# Substitutions in a minibinder against a carboxymuconolactone decarboxylase family protein

The surface covered by the binder is built from several helices and two loop segments, one near each end of the target chain. It presents aromatic side chains, methionine and proline alongside charged and polar groups. The target is a carboxymuconolactone decarboxylase family protein from Sphingomonadales, and the binder is a helical minibinder of 88 residues.

Target sequence: MTKSRLNYVEAAPDAMKPMFALEESLSSLSIDAAMRELLKIRASQINGCAYCLNMHLPAARKAGVPQSKLDVLAGWRESPAFGARERAALTWCEALTRVEMTGADDHSFETLAAAFSAQEQVEITLIITTINAWNRIAVGFRSQHPVEAQDAA

Starting binder sequence: GKSAFEKFIENLKGISEKAKELISKLLKDLEEKQPDFARDVLKKYGDEVIESEEVVRLLKEYSVEYGSVEAYHLASVIWEARQKRKER

Backbone model:
């Protein structure tokens, strides 16, 4: 059974305060909650972060994203459920999440820039980099998501 | 007398004193920032002993409702502590 390696908030509470403050600041961005949650979920799928998926899938539903749309998010390129702005943001999300492989290539950036203002480009990038940081903290310390009674093995 | 939040914290079992401090801070922030939600929570739970299981659910609901990753973190820690007790 997987167990957490460390309770990082207990071990280094002062170090974690800026991470929590950064996360809180994302709610005031011009990029809406539905878009923010799609980006967070997609990055978390790529990075294999069950902890972050358990947190953000309910948050996306609260933000108005239907479950059926979330069910196909990992295959978004093959799905007609995602509009032009969502596809541009998801393209950039994948490029930055896999940055070692992609180098944040020109085509991905041009796709983002064609669909979003300069301010929105920065906000989208901040959402992506922040969730990637959380993914690494949670995966690295093997943070455990709560398991619903009906889902318990 | 003791507030409903103080009674809630005192009745948590199997939770470290450091985690109780973090939960107390979250509940005070809830009372200050979201008083209508806080009032509804206290009405539902304030006069009853709340088991750790309900605390996990409450913290997850708060996390979703208000975008609080701190609340989600506490839900995770408390849930894991409960699993360790079940393994005894």
């Amino acid at each position: 059974m997987t167990k957490s390696r460390l309770n990082y908030v207990e071990a280094a509470p002062d170090a974690m305060k800026p991470m929590f403050a950064l996360e809180e600041s994302l709610s005031s961005l011009s990029i809406d909650a539905a878009m923010r949650e799609l980006l967070k979920i997609r990055a978390s799928q790529i990075n294999g972060c069950a902890y972050c998926l358990n947190m953000h899938l309910p948050a996306a539903r609260k933000a108005g994203v239907p479950q059926s749309k979330l069910d196909v998010l990992a295959g978004w390129r093959e799905s007609p459920a995602f509009g032009a702005r969502e596809r541009a943001a998801l393209t950039w999300c994948e490029a930055l999440t896999r940055v070692e492989m992609t180098g944040a290539d020109d085509h991905s950036f041009e796709t983002l820039a064609a669909a979003f203002s300069a301010q929105e480009q920065v906000e989208i990038t901040l959402i992506i980099t922040t969730i990637n940081a959380w993914n690494r903290i949670a995966v690295g310390f093997r943070s455990q998501h709560p398991v619903e009674a009906q889902d318990a093995a | 007398g003791k507030s409903a939040f103080e009674k809630f914290i005192e009745n948590l079992k199997g939770i470290s004193e450091k985690a109780k401090e973090l939960i107390s801070k979250l509940l005070k922030d809830l009372e200050e920032k979201q008083p209508d939600f806080a009032r509804d929570v206290l009405k539902k739970y304030g006069d009853e002993v709340i088991e750790s299981e309900e605390v996990v659910r409450l913290l997850k609901e708060y996390s979703v409702e208000y975008g609080s990753v701190e609340a989600y973190h506490l839900a995770s820690v408390i849930w894991e502590a409960r699993q360790k007790r079940k393994e005894r």

All structures and binding effects here are model predictions, and experiments might show something different.

In the starting complex, binder helix 5 lies against target N54, P58, K62 and P146. Helix 6 runs from target F20 and M55, past Y51, to the loops holding S4 and V147. Each design is made from the best one so far, called the parent. Residues belong to the binder unless identified as the target's.

## 1. S16F and A75D

Against the target, S16F with A75D makes for a far worse predicted binder. In the parent, loop residue S16 grazes target E10, and A75 in helix 6 grazes target P146. The variant cannot be placed reliably, so its contacts are unknown. One possible cost is the charge at position 75, since aspartate is unfavorable where it is shielded from water.

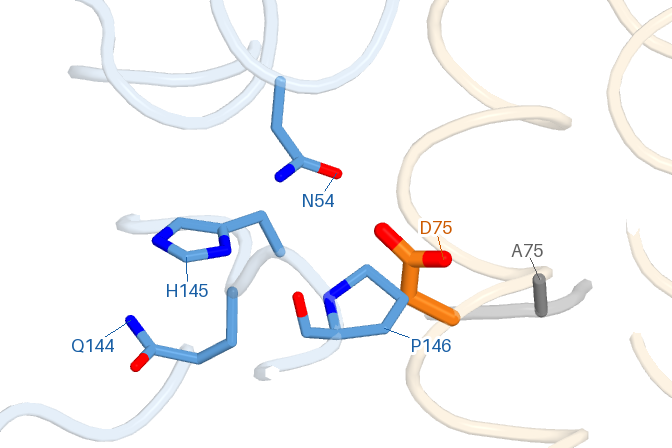
A75D laid onto the parent's pose, with the old side chain gray, the new one orange, and target N54, Q144, H145 and P146 blue. Here and below, any dashes link polar atoms that lie close in one sampled model; the text goes by what most predictions agree on, which may be fewer bonds.

## 2. K18D and E65N

Following K18D and E65N, the modelled complex shows severely impaired binding. K18 in helix 2 originally hydrogen-bonds to the backbone of target E10, while E65 in helix 5 lightly touches target K62. No dependable arrangement emerges for the variant. Aspartate cannot donate the lysine's hydrogen bond and may repel target E10, although E65N could also contribute.

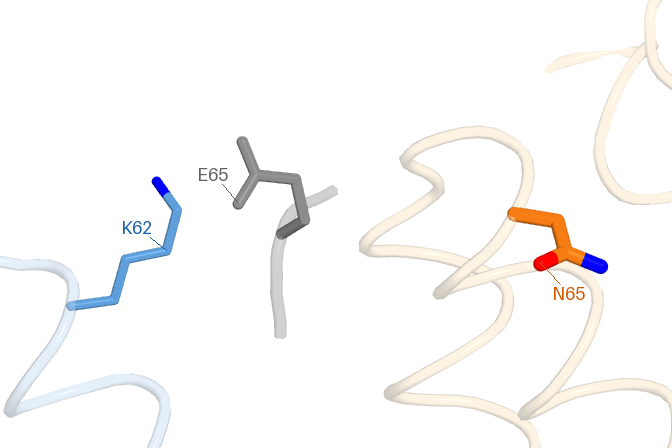
E65N laid onto the parent's pose beside target K62.

## 3. K33Y and E87I

The pair K33Y and E87I is predicted to weaken the interaction greatly. K33 in helix 2 forms a salt bridge with target E24 in the parent, whereas E87, at the end of helix 6, has no lasting target contact. Neutral tyrosine cannot preserve that charge pair, a plausible cost, though the variant's placement is too uncertain to confirm it.

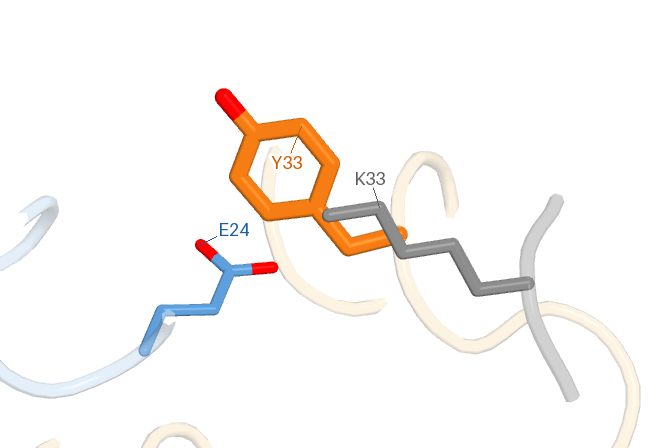
K33Y superimposed on the parent's pose near target E24.

## 4. E65W and A75P

For E65W with A75P, predicted affinity declines steeply from the parent's. The original residues only brush target K62 and P146, respectively, and the new contacts cannot be assigned. Proline lacks the backbone NH that a helix needs, so it may distort helix 6 between the interface residues Y72 and S76.

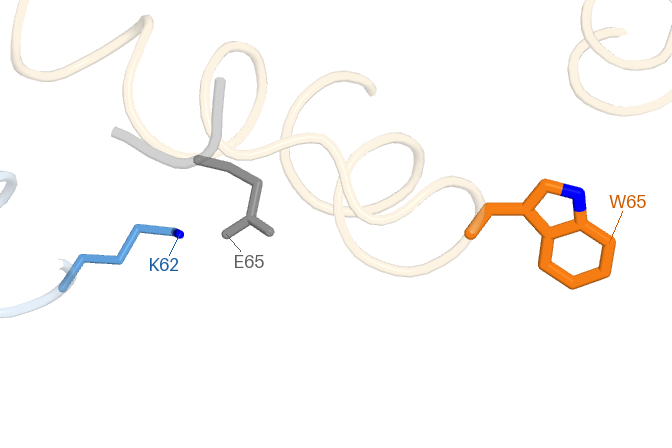
E65W laid onto the parent's pose next to target K62.

## 5. L22E and K33Q

Carrying L22E and K33Q, the binder is expected to attach far less firmly. Both positions lie in helix 2, where L22 just reaches target V9 and K33 pairs with target E24. The variant has no well-defined binding position. Losing the salt bridge may matter, and a charge in place of leucine could disturb the binder's own packing.

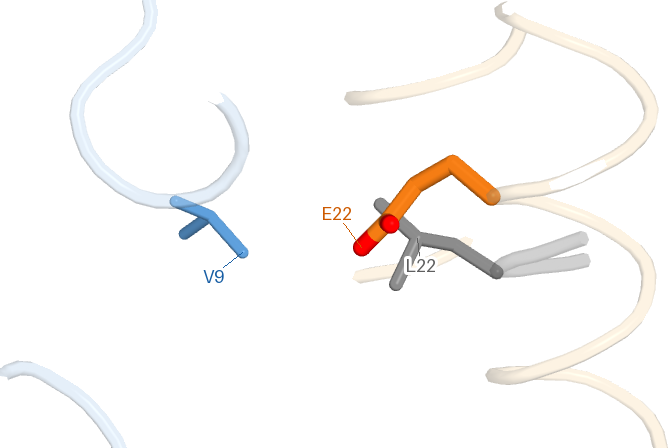
L22E overlaid on the parent's pose near target V9.

## 6. K18I and E65A

Against the target, K18I with A65 replacing E65 (E65A) makes for an essentially unchanged binder in the prediction. I18 rests against target E10 instead of bonding to its backbone, and S16 gains a hydrogen bond to that same glutamate. A65, like E65, scarcely meets target K62.

Neither original charge appears indispensable, though the new contacts may be offsetting a loss. This suggests that design 2 suffers more from what it introduces than from what it removes. The starting design remains the parent.

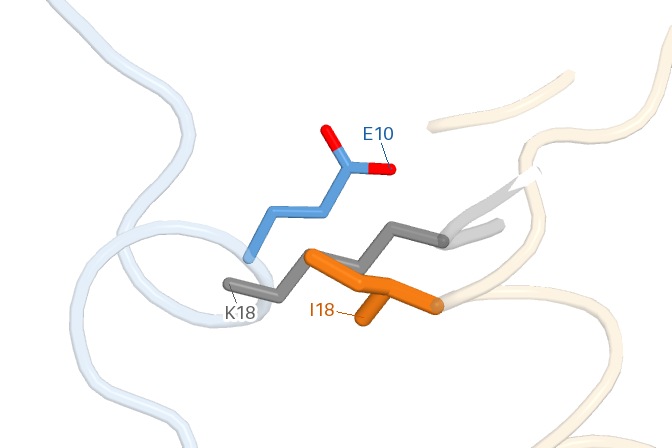
K18I beside target E10.

## 7. E65N and E87W

Following E65N and E87W, the complex shows greatly impaired predicted binding. E65 has only a glancing contact with target K62, E87 has no steady partner, and the variant yields no trustworthy pose. The contacts do not explain a loss this large.

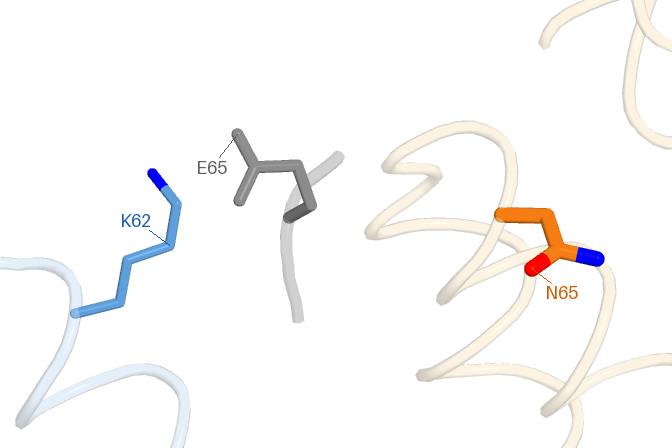
E65N superimposed on the parent's pose near target K62.

## 8. E65W and V69F

The thing to know about E65W with V69F is that it sharply weakens the modelled interaction. V69 in helix 6 nestles among target F20, E23, M55 and W134, while E65 is peripheral. The new contacts are uncertain. Phenylalanine may overfill a space suited to valine, but E65W also occurs in design 4 and could share responsibility.

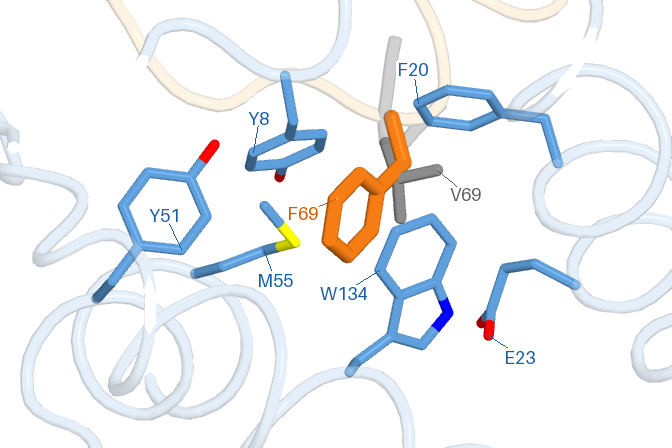
V69F among target Y8, F20, E23, Y51, M55 and W134.

## 9. S63W and S76Y

With S63W and S76Y, computed affinity falls far below the parent's. S63 in helix 5 skims target M55, and S76 in helix 6 sits against target Y51 while hydrogen-bonding to the backbone of target Q144. The variant cannot be positioned with confidence. Two large rings in place of serines probably keep the helices from approaching the target closely.

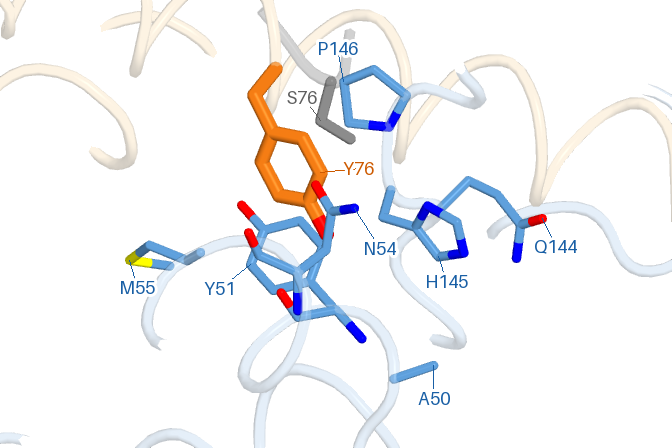
S76Y laid onto the parent's pose, with target residues including Y51, N54, Q144 and P146.

## 10. W79F and E80M

Carrying W79F and E80M, the binder is predicted to hold the target much less firmly. In the parent's helix 6, W79 covers target P146 and V147, and E80 hydrogen-bonds to both the backbone and side chain of target S4. The variant's geometry is unresolved, but phenylalanine offers less packing surface and methionine lacks the carboxylate, so either could be costly.

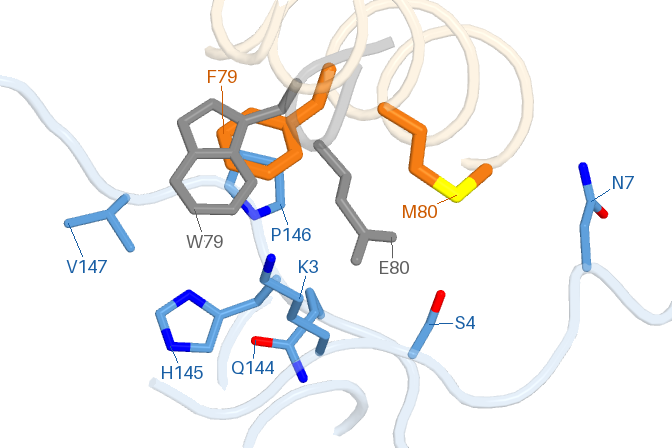
W79F and E80M overlaid on the parent's pose, with target residues including S4, P146 and V147.

## 11. E80F and E87K

E80F with E87K makes for a worse predicted binder, though the drop is smaller than in design 10. Again no reliable pose results. E87 has no regular target contact to lose, so the likelier cause is that phenylalanine cannot accept hydrogen bonds from target S4.

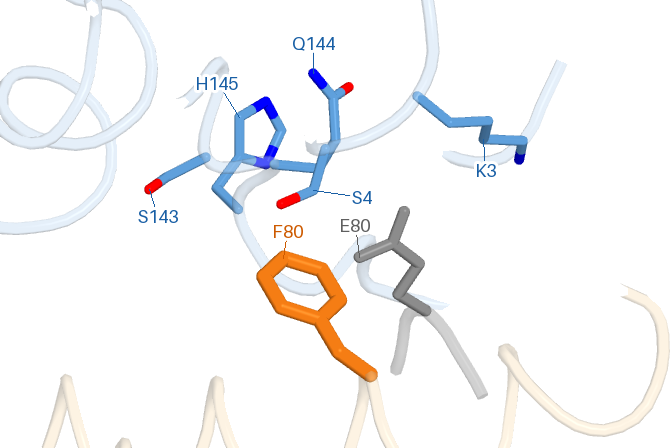
E80F near target K3, S4, S143, Q144 and H145.

## 12. E80L and E87L

Following E80L and E87L, the modelled complex shows much poorer binding. Leucine also lacks the groups that bond to target S4, and the variant's contacts remain undetermined. Three different hydrophobic residues at position 80 now accompany losses, suggesting that this site prefers a hydrogen-bond acceptor, although none is tested alone.

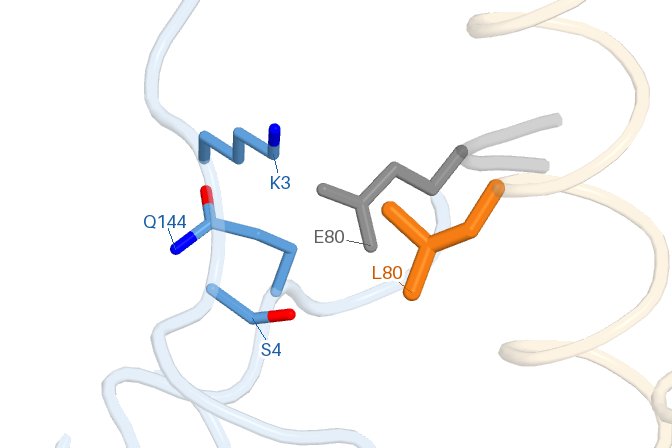
E80L near target K3, S4 and Q144.

## 13. E70M and S76D

Together, E70M and S76D weaken the predicted interaction with the target. M70 in helix 6 lies against target F20, as E70 does. D76 still meets target Y51 but loses the hydrogen bond to the backbone of target Q144.

Elsewhere, P35 gains packing with target K17 and F20, but V69 leaves target W134, E80 loses its bonds to target S4, and D36 approaches the like charge of target D14. The binder may be shifting to accommodate aspartate where serine donated a hydrogen bond. The starting design is still the parent.

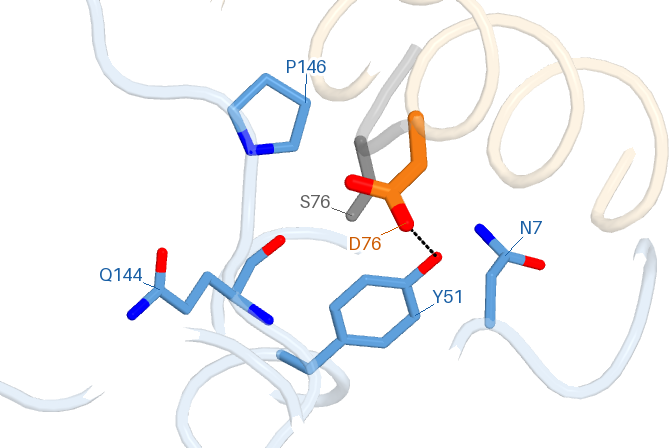
S76D among target N7, Y51, Q144 and P146.

## 14. E70L and V77F

For E70L with V77F, predicted affinity improves over the parent's. L70 keeps the contact with target F20, now offering the ring a nonpolar partner in place of a charged one. Farther along helix 6, V77 hardly reaches target N7, whereas F77 packs against both N7 and E10 of the target. Helix 3 also gains contacts, P35 with target K17 and R39 with target E10 and P13.

Better hydrophobic matching and a filled gap plausibly explain the gain, but their contributions cannot be separated. Both substitutions pass into the new parent.

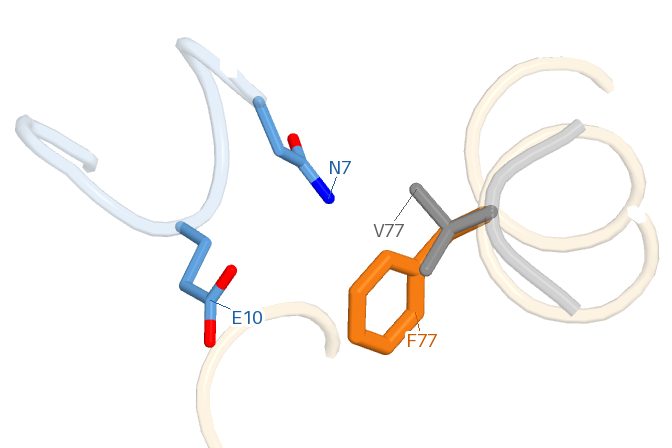
V77F beside target N7 and E10.

## 15. A38I and K84R

Carrying A38I and K84R, the binder is expected to attach more firmly than its parent. A38 in helix 3 already touches target V9, and isoleucine keeps that contact with a larger nonpolar side chain. In helix 6, K84 has no steady partner, while R84 just reaches target S4. Fuller packing against target V9 is a reasonable explanation, though neither substitution is isolated. Both are kept.

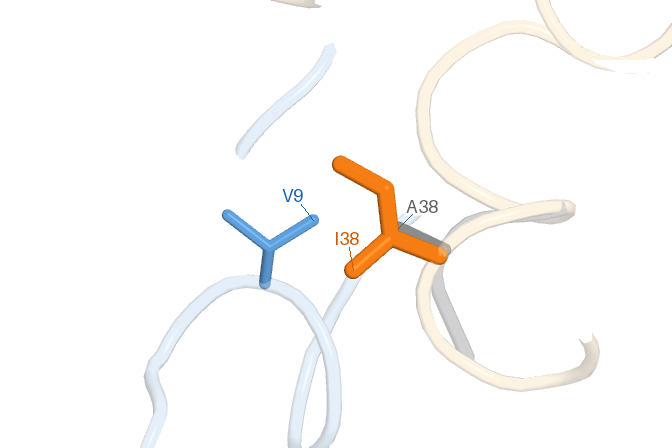
A38I beside target V9.

## What the target wants from a binder

Design 15 is the best overall. It combines A38I, E70L, V77F and K84R, and is predicted to bind far better than the starting design.

Final binder sequence: GKSAFEKFIENLKGISEKAKELISKLLKDLEEKQPDFIRDVLKKYGDEVIESEEVVRLLKEYSVEYGSVLAYHLASFIWEARQRRKER

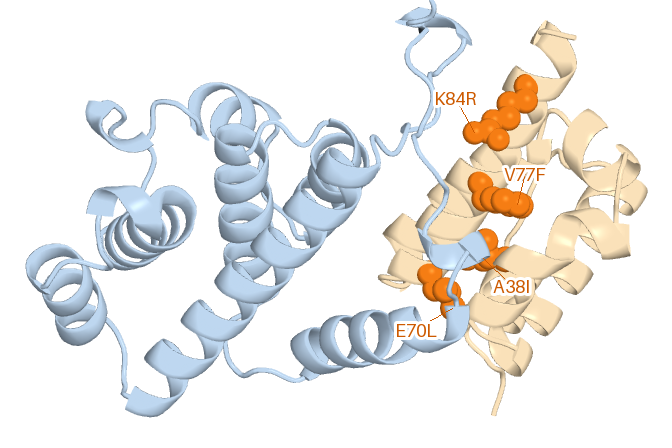
The final complex, with the target pale blue, the binder pale orange, and side chains that differ from the start as orange spheres.

The predictions favor an interface centered on helix 6. Compact V69 and nonpolar L70 meet target F20, Y72 packs against target Y51 and M55 while bonding to target N54, and H73 sits among the target's aromatic rings. Position 76 seems to suit a small hydroxyl side chain, which finally bonds to target Y51. Large rings fit at 77, against target N7 and E10, and at 79, against target H145 through V147. A carboxylate at 80 holds target S4.

Helix 3 supports this center with P35, I38 and R39 packing along the target's V9 to F20 stretch. Helix 5 adds nonpolar V56 and V64, with salt bridges from K60 and E65 to target E148 and K62, respectively. Several of these positions, including 60, 72 and 73, are never varied, so their roles rest on modelled contacts alone.

Because all substitutions come in pairs, the cautions are inferences. The predictions disfavor bulky rings at 63, 69 and 76, acidic residues at 18, 22, 75 and 76, proline within helix 6, and loss of the polar contacts made by K33 and E80 in the starting design. They favor adding nonpolar surface at 38, 70 and 77 while preserving the close fit and hydrogen bonds around them.